The surface covered by this binder, on an FeS cluster biogenesis domain-containing protein from Saccharibacillus, consisted of a short helix, the loops around it, part of a strand and the N-terminus.

Target sequence: MSLTMRVSPEAQALLQQKFDGRPGYLRVAYDNEGCGCSLSGAIALWIVDEQKTSDLDIASDSGIPFIVDRNDAVYFDENLSITISGFDKSSVRLASDGQSYGSSIPLEDRRDAARISS

Starting sequence of the 69-residue minibinder: SPQKEKELREAMRWFEENIENLMNDIRAFIEKARKGVSLEEARRFVDQIRKRLERIVRLFRDMLEEILQ

Structure prediction before any mutation:
Amino acid sequence: MSLTMRVSPEAQALLQQKFDGRPGYLRVAYDNEGCGCSLSGAIALWIVDEQKTSDLDIASDSGIPFIVDRNDAVYFDENLSITISGFDKSSVRLASDGQSYGSSIPLEDRRDAARISS
Amino acid sequence: SPQKEKELREAMRWFEENIENLMNDIRAFIEKARKGVSLEEARRFVDQIRKRLERIVRLFRDMLEEILQ
């Protein structure tokens, strides 16, 4: 499976700001939290410290290292895009050519020190 | 080899879990359809199931190829 991510210039700037010059990966997540119901899953973007062995790389020209867990990958089209939505440029849209996954996707920094120093 | 056997079991578990999740979605849709769904809604559902099954099979093949080289 060949996954790709296109990142608008505005989205790239926002994401780089969230990385705050610290290393990490940006995980595309489909969180169905223990229910086993794929229709009830929540889509999110998580900045994480490390890849898991189950992660797949998502190719991007943005310089941002995107990953997705193999269990989550089955819920997404192969050619993804991230753009900024909203007047204040604070909302992240995730989409593909064929569908929108949301116009206000949660973007959370889950690295060790994110809440304290960021 | 013990490592290859472990990886094959993990791939099989991954496949089984994803197929079961797909089946659960189909069951849920059938319950909804008993109450009534449009033909367009049914077509979209079937297309989503087809796409997800294709991705499951493709990823499973990729996993096996990595294990067997």
């Amino acid at each position: 499976m060949s996954l790709t991510m296109r990142v608008s210039p505005e989205a790239q700037a926002l994401l780089q700001q969230k990385f705050d010059g610290r290393p990490g990966y940006l995980r595309v997540a489909y969180d169905n939290e223990g229910c086993g119901c794929s229709l009830s899953g929540a889509i999110a973007l998580w900045i994480v410290d490390e890849q898991k062995t189950s992660d797949l790389d998502i190719a991007s020209d943005s310089g941002i290292p995107f990953i997705v867990d193999r269990n989550d990958a089955v819920y997404f089209d192969e050619n993804l895009s991230i753009t900024i939505s909203g007047f204040d440029k604070s909302s992240v849209r995730l989409a593909s050519d064929g569908q929108s996954y949301g116009s206000s996707i949660p973007l959370e920094d889950r690295r060790d020190a994110a809440r304290i120093s960021s | 080899s013990p490592q290859k056997e472990k990886e094959l079991r993990e791939a099989m578990r991954w496949f089984e879990e994803n197929i079961e999740n797909l089946m659960n979605d189909i069951r849920a849709f059938i319950e909804k359809a008993r109450k009534g769904v449009s033909l367009e809604e049914a077509r979209r559902f079937v297309d989503q199931i087809r796409k997800r099954l294709e991705r499951i099979v493709r990823l499973f093949r990729d996993m096996l190829e990595e294990i067997l080289q």

The target's helix presented Val74 and Tyr75, flanked by Arg70, Asn71, Phe76 and Asp77. Another loop supplied Ser38 and Leu39, while Met1 and Leu56 offered further nonpolar surface. All structures and binding changes here were computed from models, and none was measured. Each mutant was compared with its parent, the best design up to that point.

The first mutant, D25A+R52S, altered both binder helices. Asp25 on the first and Arg52 on the second each hydrogen-bonded to target Ser38; Asp25 also touched target Leu39, and Arg52 lay against Val74 and Tyr75. Computed binding went down sharply. No reliable bound arrangement emerged. The shorter side chains probably could not maintain those contacts, though neither substitution could be blamed alone.

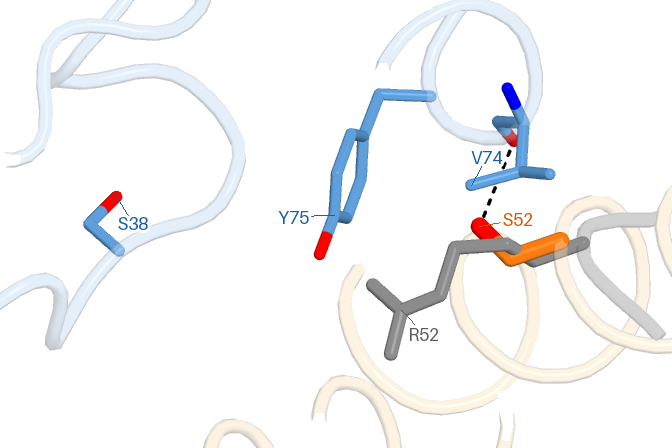
R52S beside target Ser38, Val74 and Tyr75, with the old side chain gray, the new one orange and target residues blue. Throughout, dashed lines are the polar contacts of just the one model drawn; the text counts only contacts that most of the models share.

N21K replaced a first-helix asparagine that only grazed target Ser38. The modelled interface improved, and this mutant became the parent. Lys21 brushed target Ser38, Asn71 and Tyr75. Its longer reach may have helped, but such faint contacts did not clearly explain the gain.

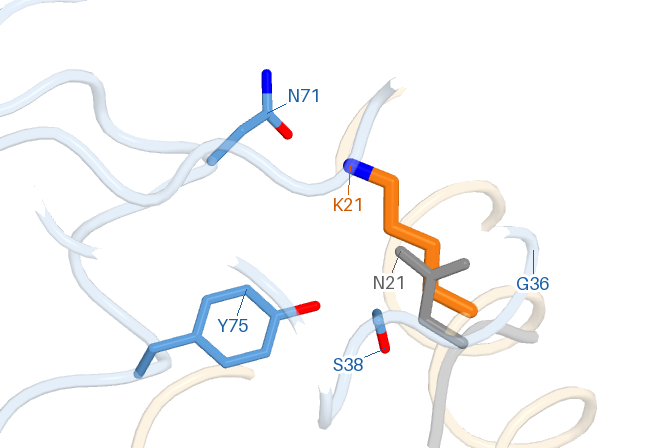
N21K with target Gly36, Ser38, Asn71 and Tyr75.

D25K reversed the charge of binder Asp25, which hydrogen-bonded to the backbone and side chain of target Ser38 and rested against Leu39. The mutant was predicted to bind far worse, and it could not be placed on the target with confidence. Lysine's side chain cannot accept hydrogen bonds as a carboxylate does, which likely made it a poor partner for this loop.

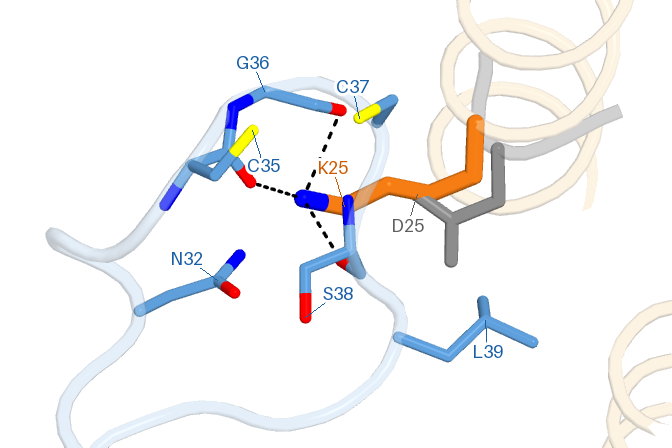
D25K beside target Cys35, Gly36, Cys37, Ser38 and Leu39.

R52V put a small, branched residue in place of the arginine that spanned target Ser38, Val74 and Tyr75. Computed binding went down. Val52 still met Val74 and Tyr75, and binder Asp25 gained contact with target Cys37 and a hydrogen bond to the Leu39 backbone. These apparently did not make up for the arginine's lost bond to Ser38.

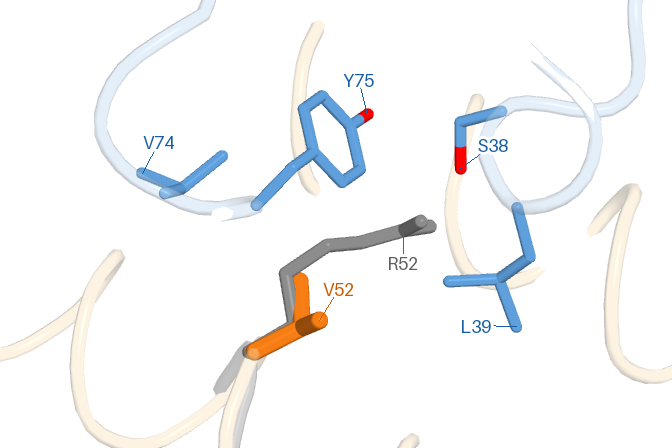
R52V with target Ser38, Leu39, Val74 and Tyr75.

One turn along the second helix, I56Q changed an isoleucine that sat against target Val74. The modelled interface deteriorated badly. Gln56 still reached Val74, but binder Arg52, Arg58 and Leu59 lost their packing against target Val74, Met1 and Leu56, respectively. A polar amide probably suited this nonpolar spot poorly and unsettled its neighbours.

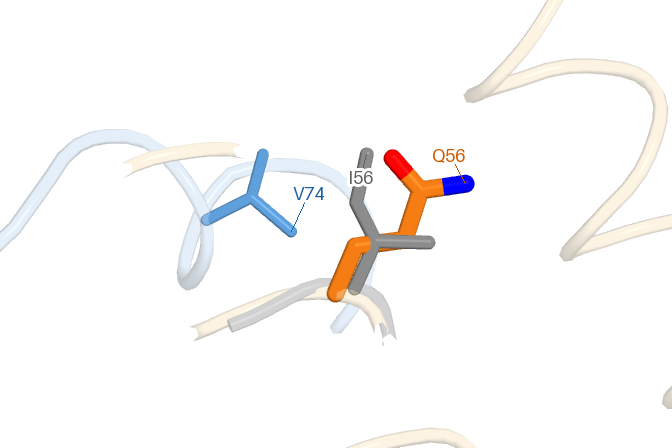
I56Q next to target Val74.

N18L+K21H changed binder Asn18, which hydrogen-bonded to target Asn71, together with the lightly engaged Lys21. The result was a much poorer predicted binder. Leu18 merely skimmed target Asn71 and Val74, and His21 made glancing contact with Asn32, Gly34, Gly36 and Tyr75. The missing hydrogen bond was a plausible cause, although the histidine may also have contributed.

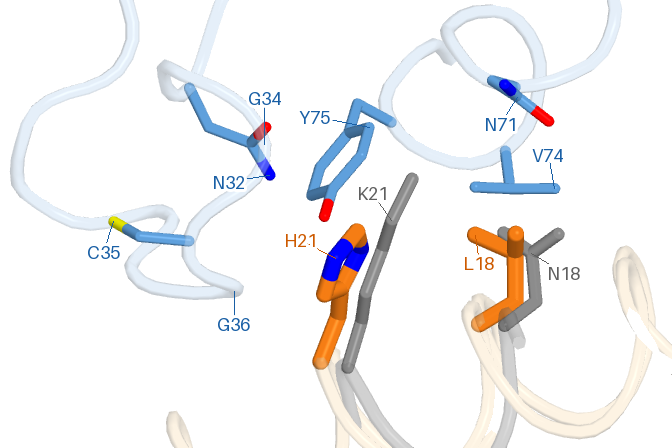
N18L+K21H among target Asn32, Gly34, Gly36, Asn71, Val74 and Tyr75.

R55L replaced a second-helix arginine that touched target Met1, Val74 and Phe76, hydrogen-bonded to the backbone of the latter two, and formed a salt bridge with Asp77. The substitution was predicted to weaken binding greatly. No dependable complex was obtained, presumably because leucine could supply neither the hydrogen bonds nor the charge.

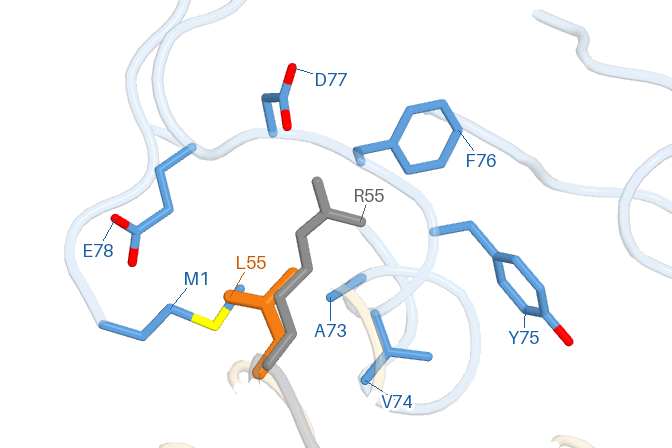
R55L with target Met1, Val74, Phe76 and Asp77.

N18Q lengthened by one carbon the binder side chain whose amide bonded to target Asn71. Computed binding was essentially unchanged, and the parent was kept. Gln18 made the same hydrogen bond, suggesting that either amide could serve, although binder Arg58 slipped away from target Met1.

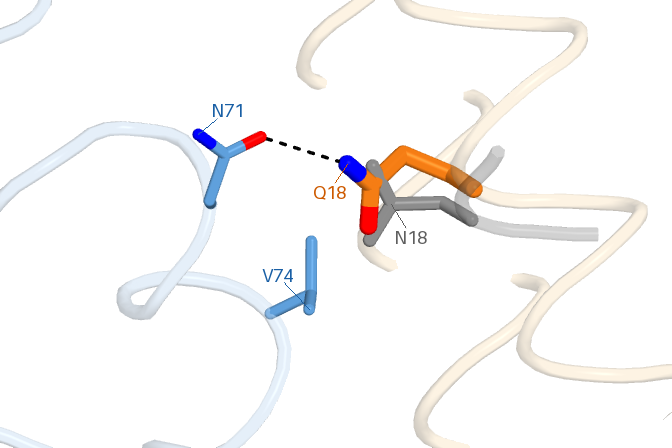
N18Q near target Asn71 and Val74.

L59W enlarged a second-helix leucine nestled against target Met1 and Leu56. Computed binding fell steeply. Trp59 kept both partners and added target Leu3 and Ala73, while binder Arg52 lost its hydrogen bond to target Ser38. The bulky ring may have shifted the helix, so that extra local contact came at a cost elsewhere.

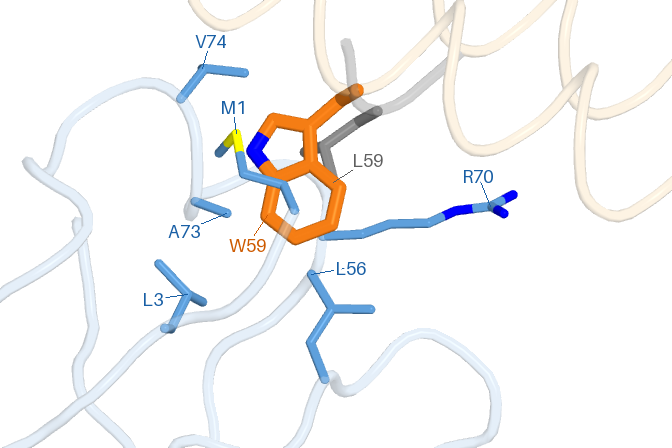
L59W among target Met1, Leu3, Leu56 and Ala73.

I56F placed an aromatic ring where binder Ile56 met target Val74. This mutant was predicted to bind much worse and yielded no trustworthy binding geometry. Together with I56Q, it suggested that the position needed a compact shape as well as nonpolar character.

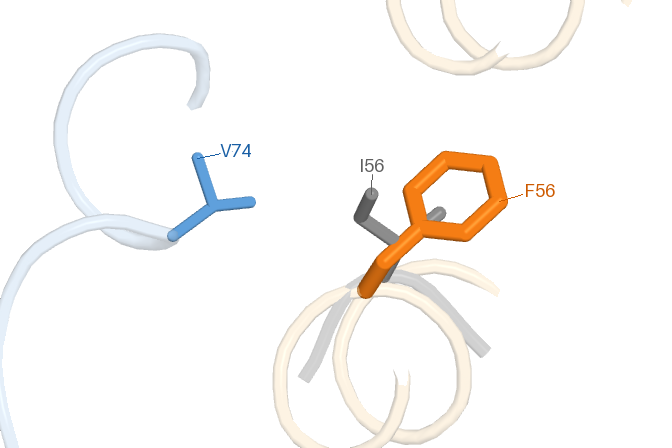
I56F next to target Val74.

W14Y exchanged a first-helix tryptophan that lay against target Arg70 and Val74 and hydrogen-bonded to Asn71. The modelled interface deteriorated. Tyr14 retained only the Arg70 contact, perhaps because its hydroxyl kept the ring from settling near the other two residues.

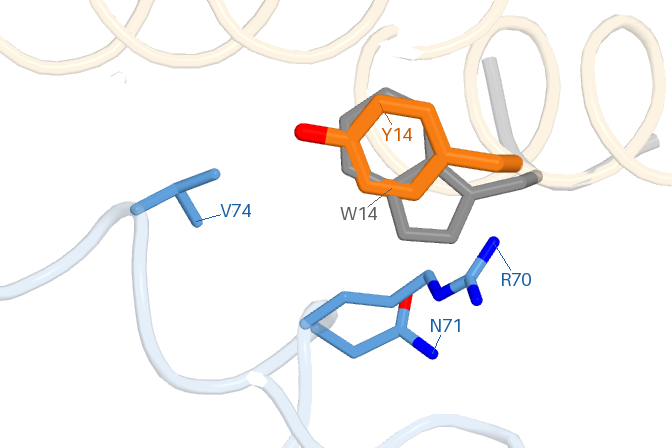
W14Y with target Arg70, Asn71 and Val74.

M12L+R58A changed binder Met12, which had no consistent target partner, and Arg58, which touched target Met1 and formed a salt bridge with Glu78. Computed binding went up, and both substitutions passed into the parent. Leu12 likewise made no lasting contact, and Ala58 scarcely reached Met1, so the contacts did not explain the gain. The salt bridge appeared dispensable, but neither substitution could be credited separately.

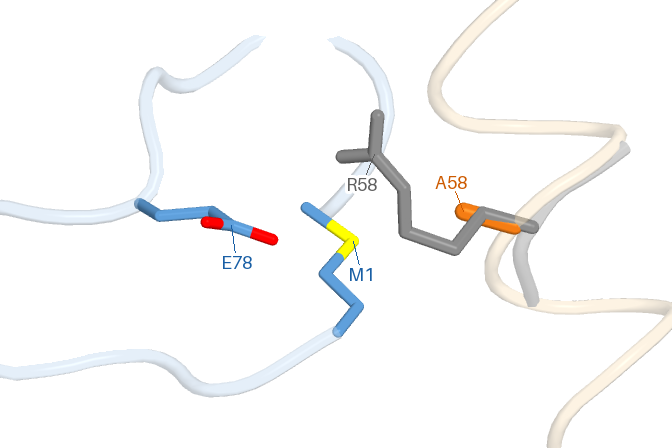
R58A near target Met1 and Glu78.

D25Q put a longer, neutral amide in place of the binder carboxylate that bonded to target Ser38 beside Leu39. It was predicted to weaken binding severely. Gln25 still touched Leu39 but made no hydrogen bond to Ser38. Binder Arg52 also lost its bond to that serine, and Leu59 parted from target Leu56. As with D25K, the loop seemed to prefer a short, acidic side chain.

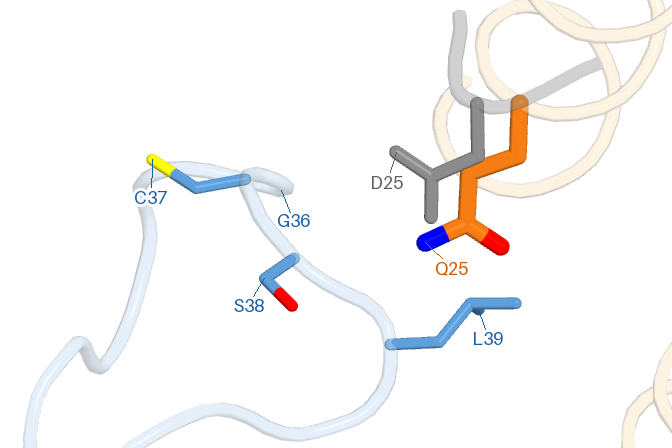
D25Q beside target Gly36, Cys37, Ser38 and Leu39.

R55Y+M63Y introduced two tyrosines into the second helix, where Arg55 engaged target Asp77 and the nearby backbone and Met63 leaned on target Arg70. This was a far poorer predicted binder, with no convincing placement on the target. Losing the arginine's polar network could have been enough, judging from R55L, so the effect of M63Y remained unknown.

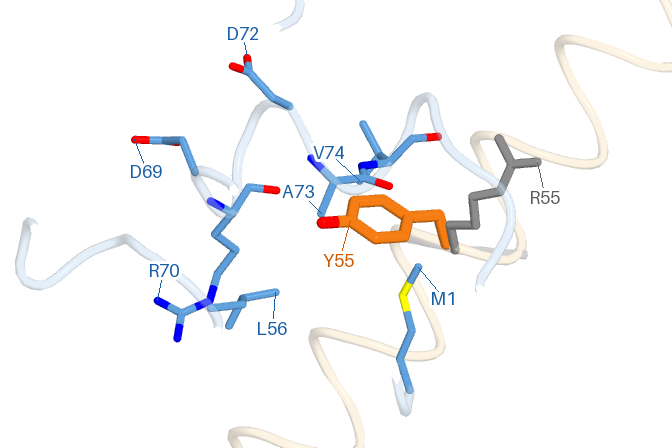
R55Y laid onto the parent's pose, with target Met1, Leu56, Arg70, Ala73 and Val74.

W14F returned to the binder tryptophan that covered target Arg70 and Val74 and hydrogen-bonded to Asn71. The mutant was predicted to bind better and became the parent. Phe14 gave up the hydrogen bond but fitted against all three residues, suggesting that a plain ring sat more snugly than tryptophan or tyrosine. The gain came even though binder Asp25 lost its hydrogen bond to the backbone of target Ser38, and Arg52 its bond to the same serine.

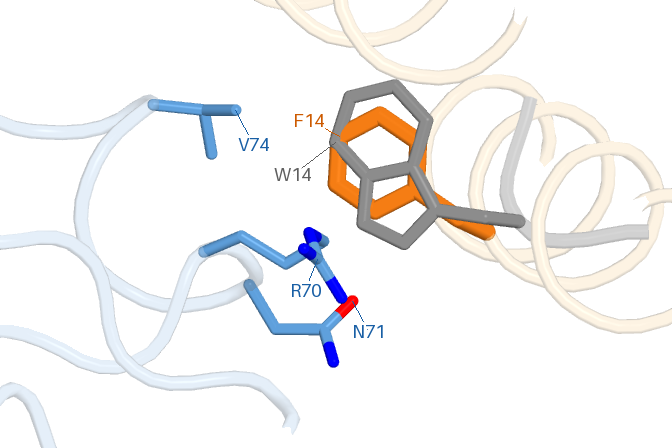
W14F with target Arg70, Asn71 and Val74.

D62W replaced a second-helix aspartate that hydrogen-bonded to the backbone of target Met1. The modelled interface deteriorated greatly. Trp62 rested on target Leu56 instead, and that nonpolar contact apparently could not replace the polar hold on the N-terminus.

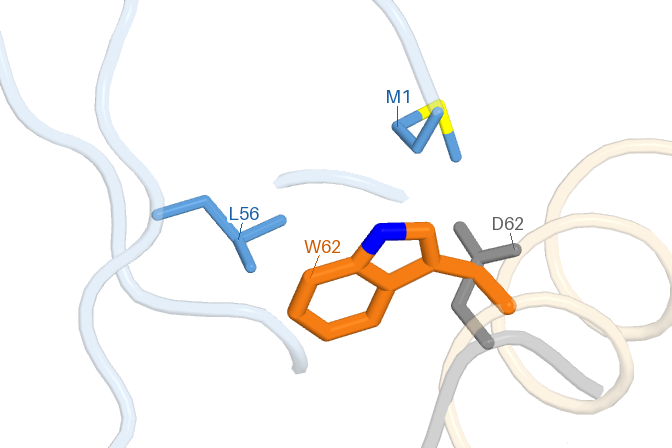
D62W near target Met1 and Leu56.

The best design overall carried M12L+W14F+N21K+R58A. It was a far better predicted binder than the starting sequence, and its interface was modelled with confidence.

Final sequence: SPQKEKELREALRFFEENIEKLMNDIRAFIEKARKGVSLEEARRFVDQIRKRLERIVALFRDMLEEILQ

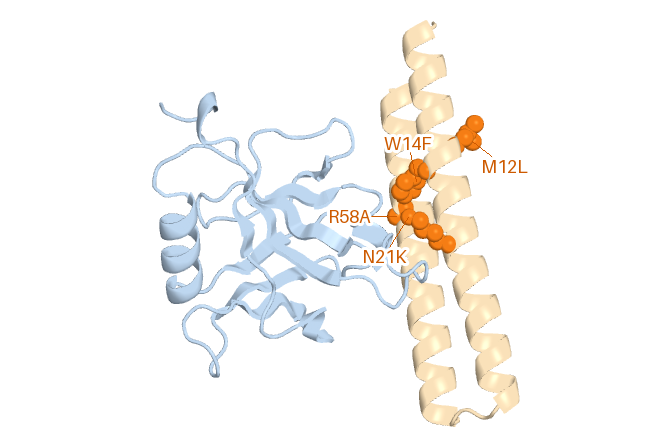
The whole final complex, with the target pale blue, the binder pale orange and side chains that differ from the start as orange spheres.

The predictions favored a binder that surrounded target Val74 with well-fitted side chains: phenylalanine at position 14, isoleucine at 56, and arginines at 52 and 55. Leucine at 59 covered target Met1 and Leu56, while methionine at 63, never varied alone, lay on Arg70. Among polar contacts, they favored binder Arg55 for target Asp77 and the adjacent backbone, an amide at 18 for Asn71, and aspartate at 62 for the N-terminus. Aspartate was also preferred at 25, facing target Ser38 and Leu39, although its hydrogen bonds were absent from the final model. Lysine suited position 21, and leucine at 12 with alanine at 58 helped as a pair.

The models disfavored large aromatics at binder positions 56, 59 and 62, glutamine at 56, tyrosine at 14, longer neutral or positive side chains at 25, and the replacements tried for Arg52 and Arg55. On this surface, matching side-chain size and polarity did more for predicted binding than adding bulk.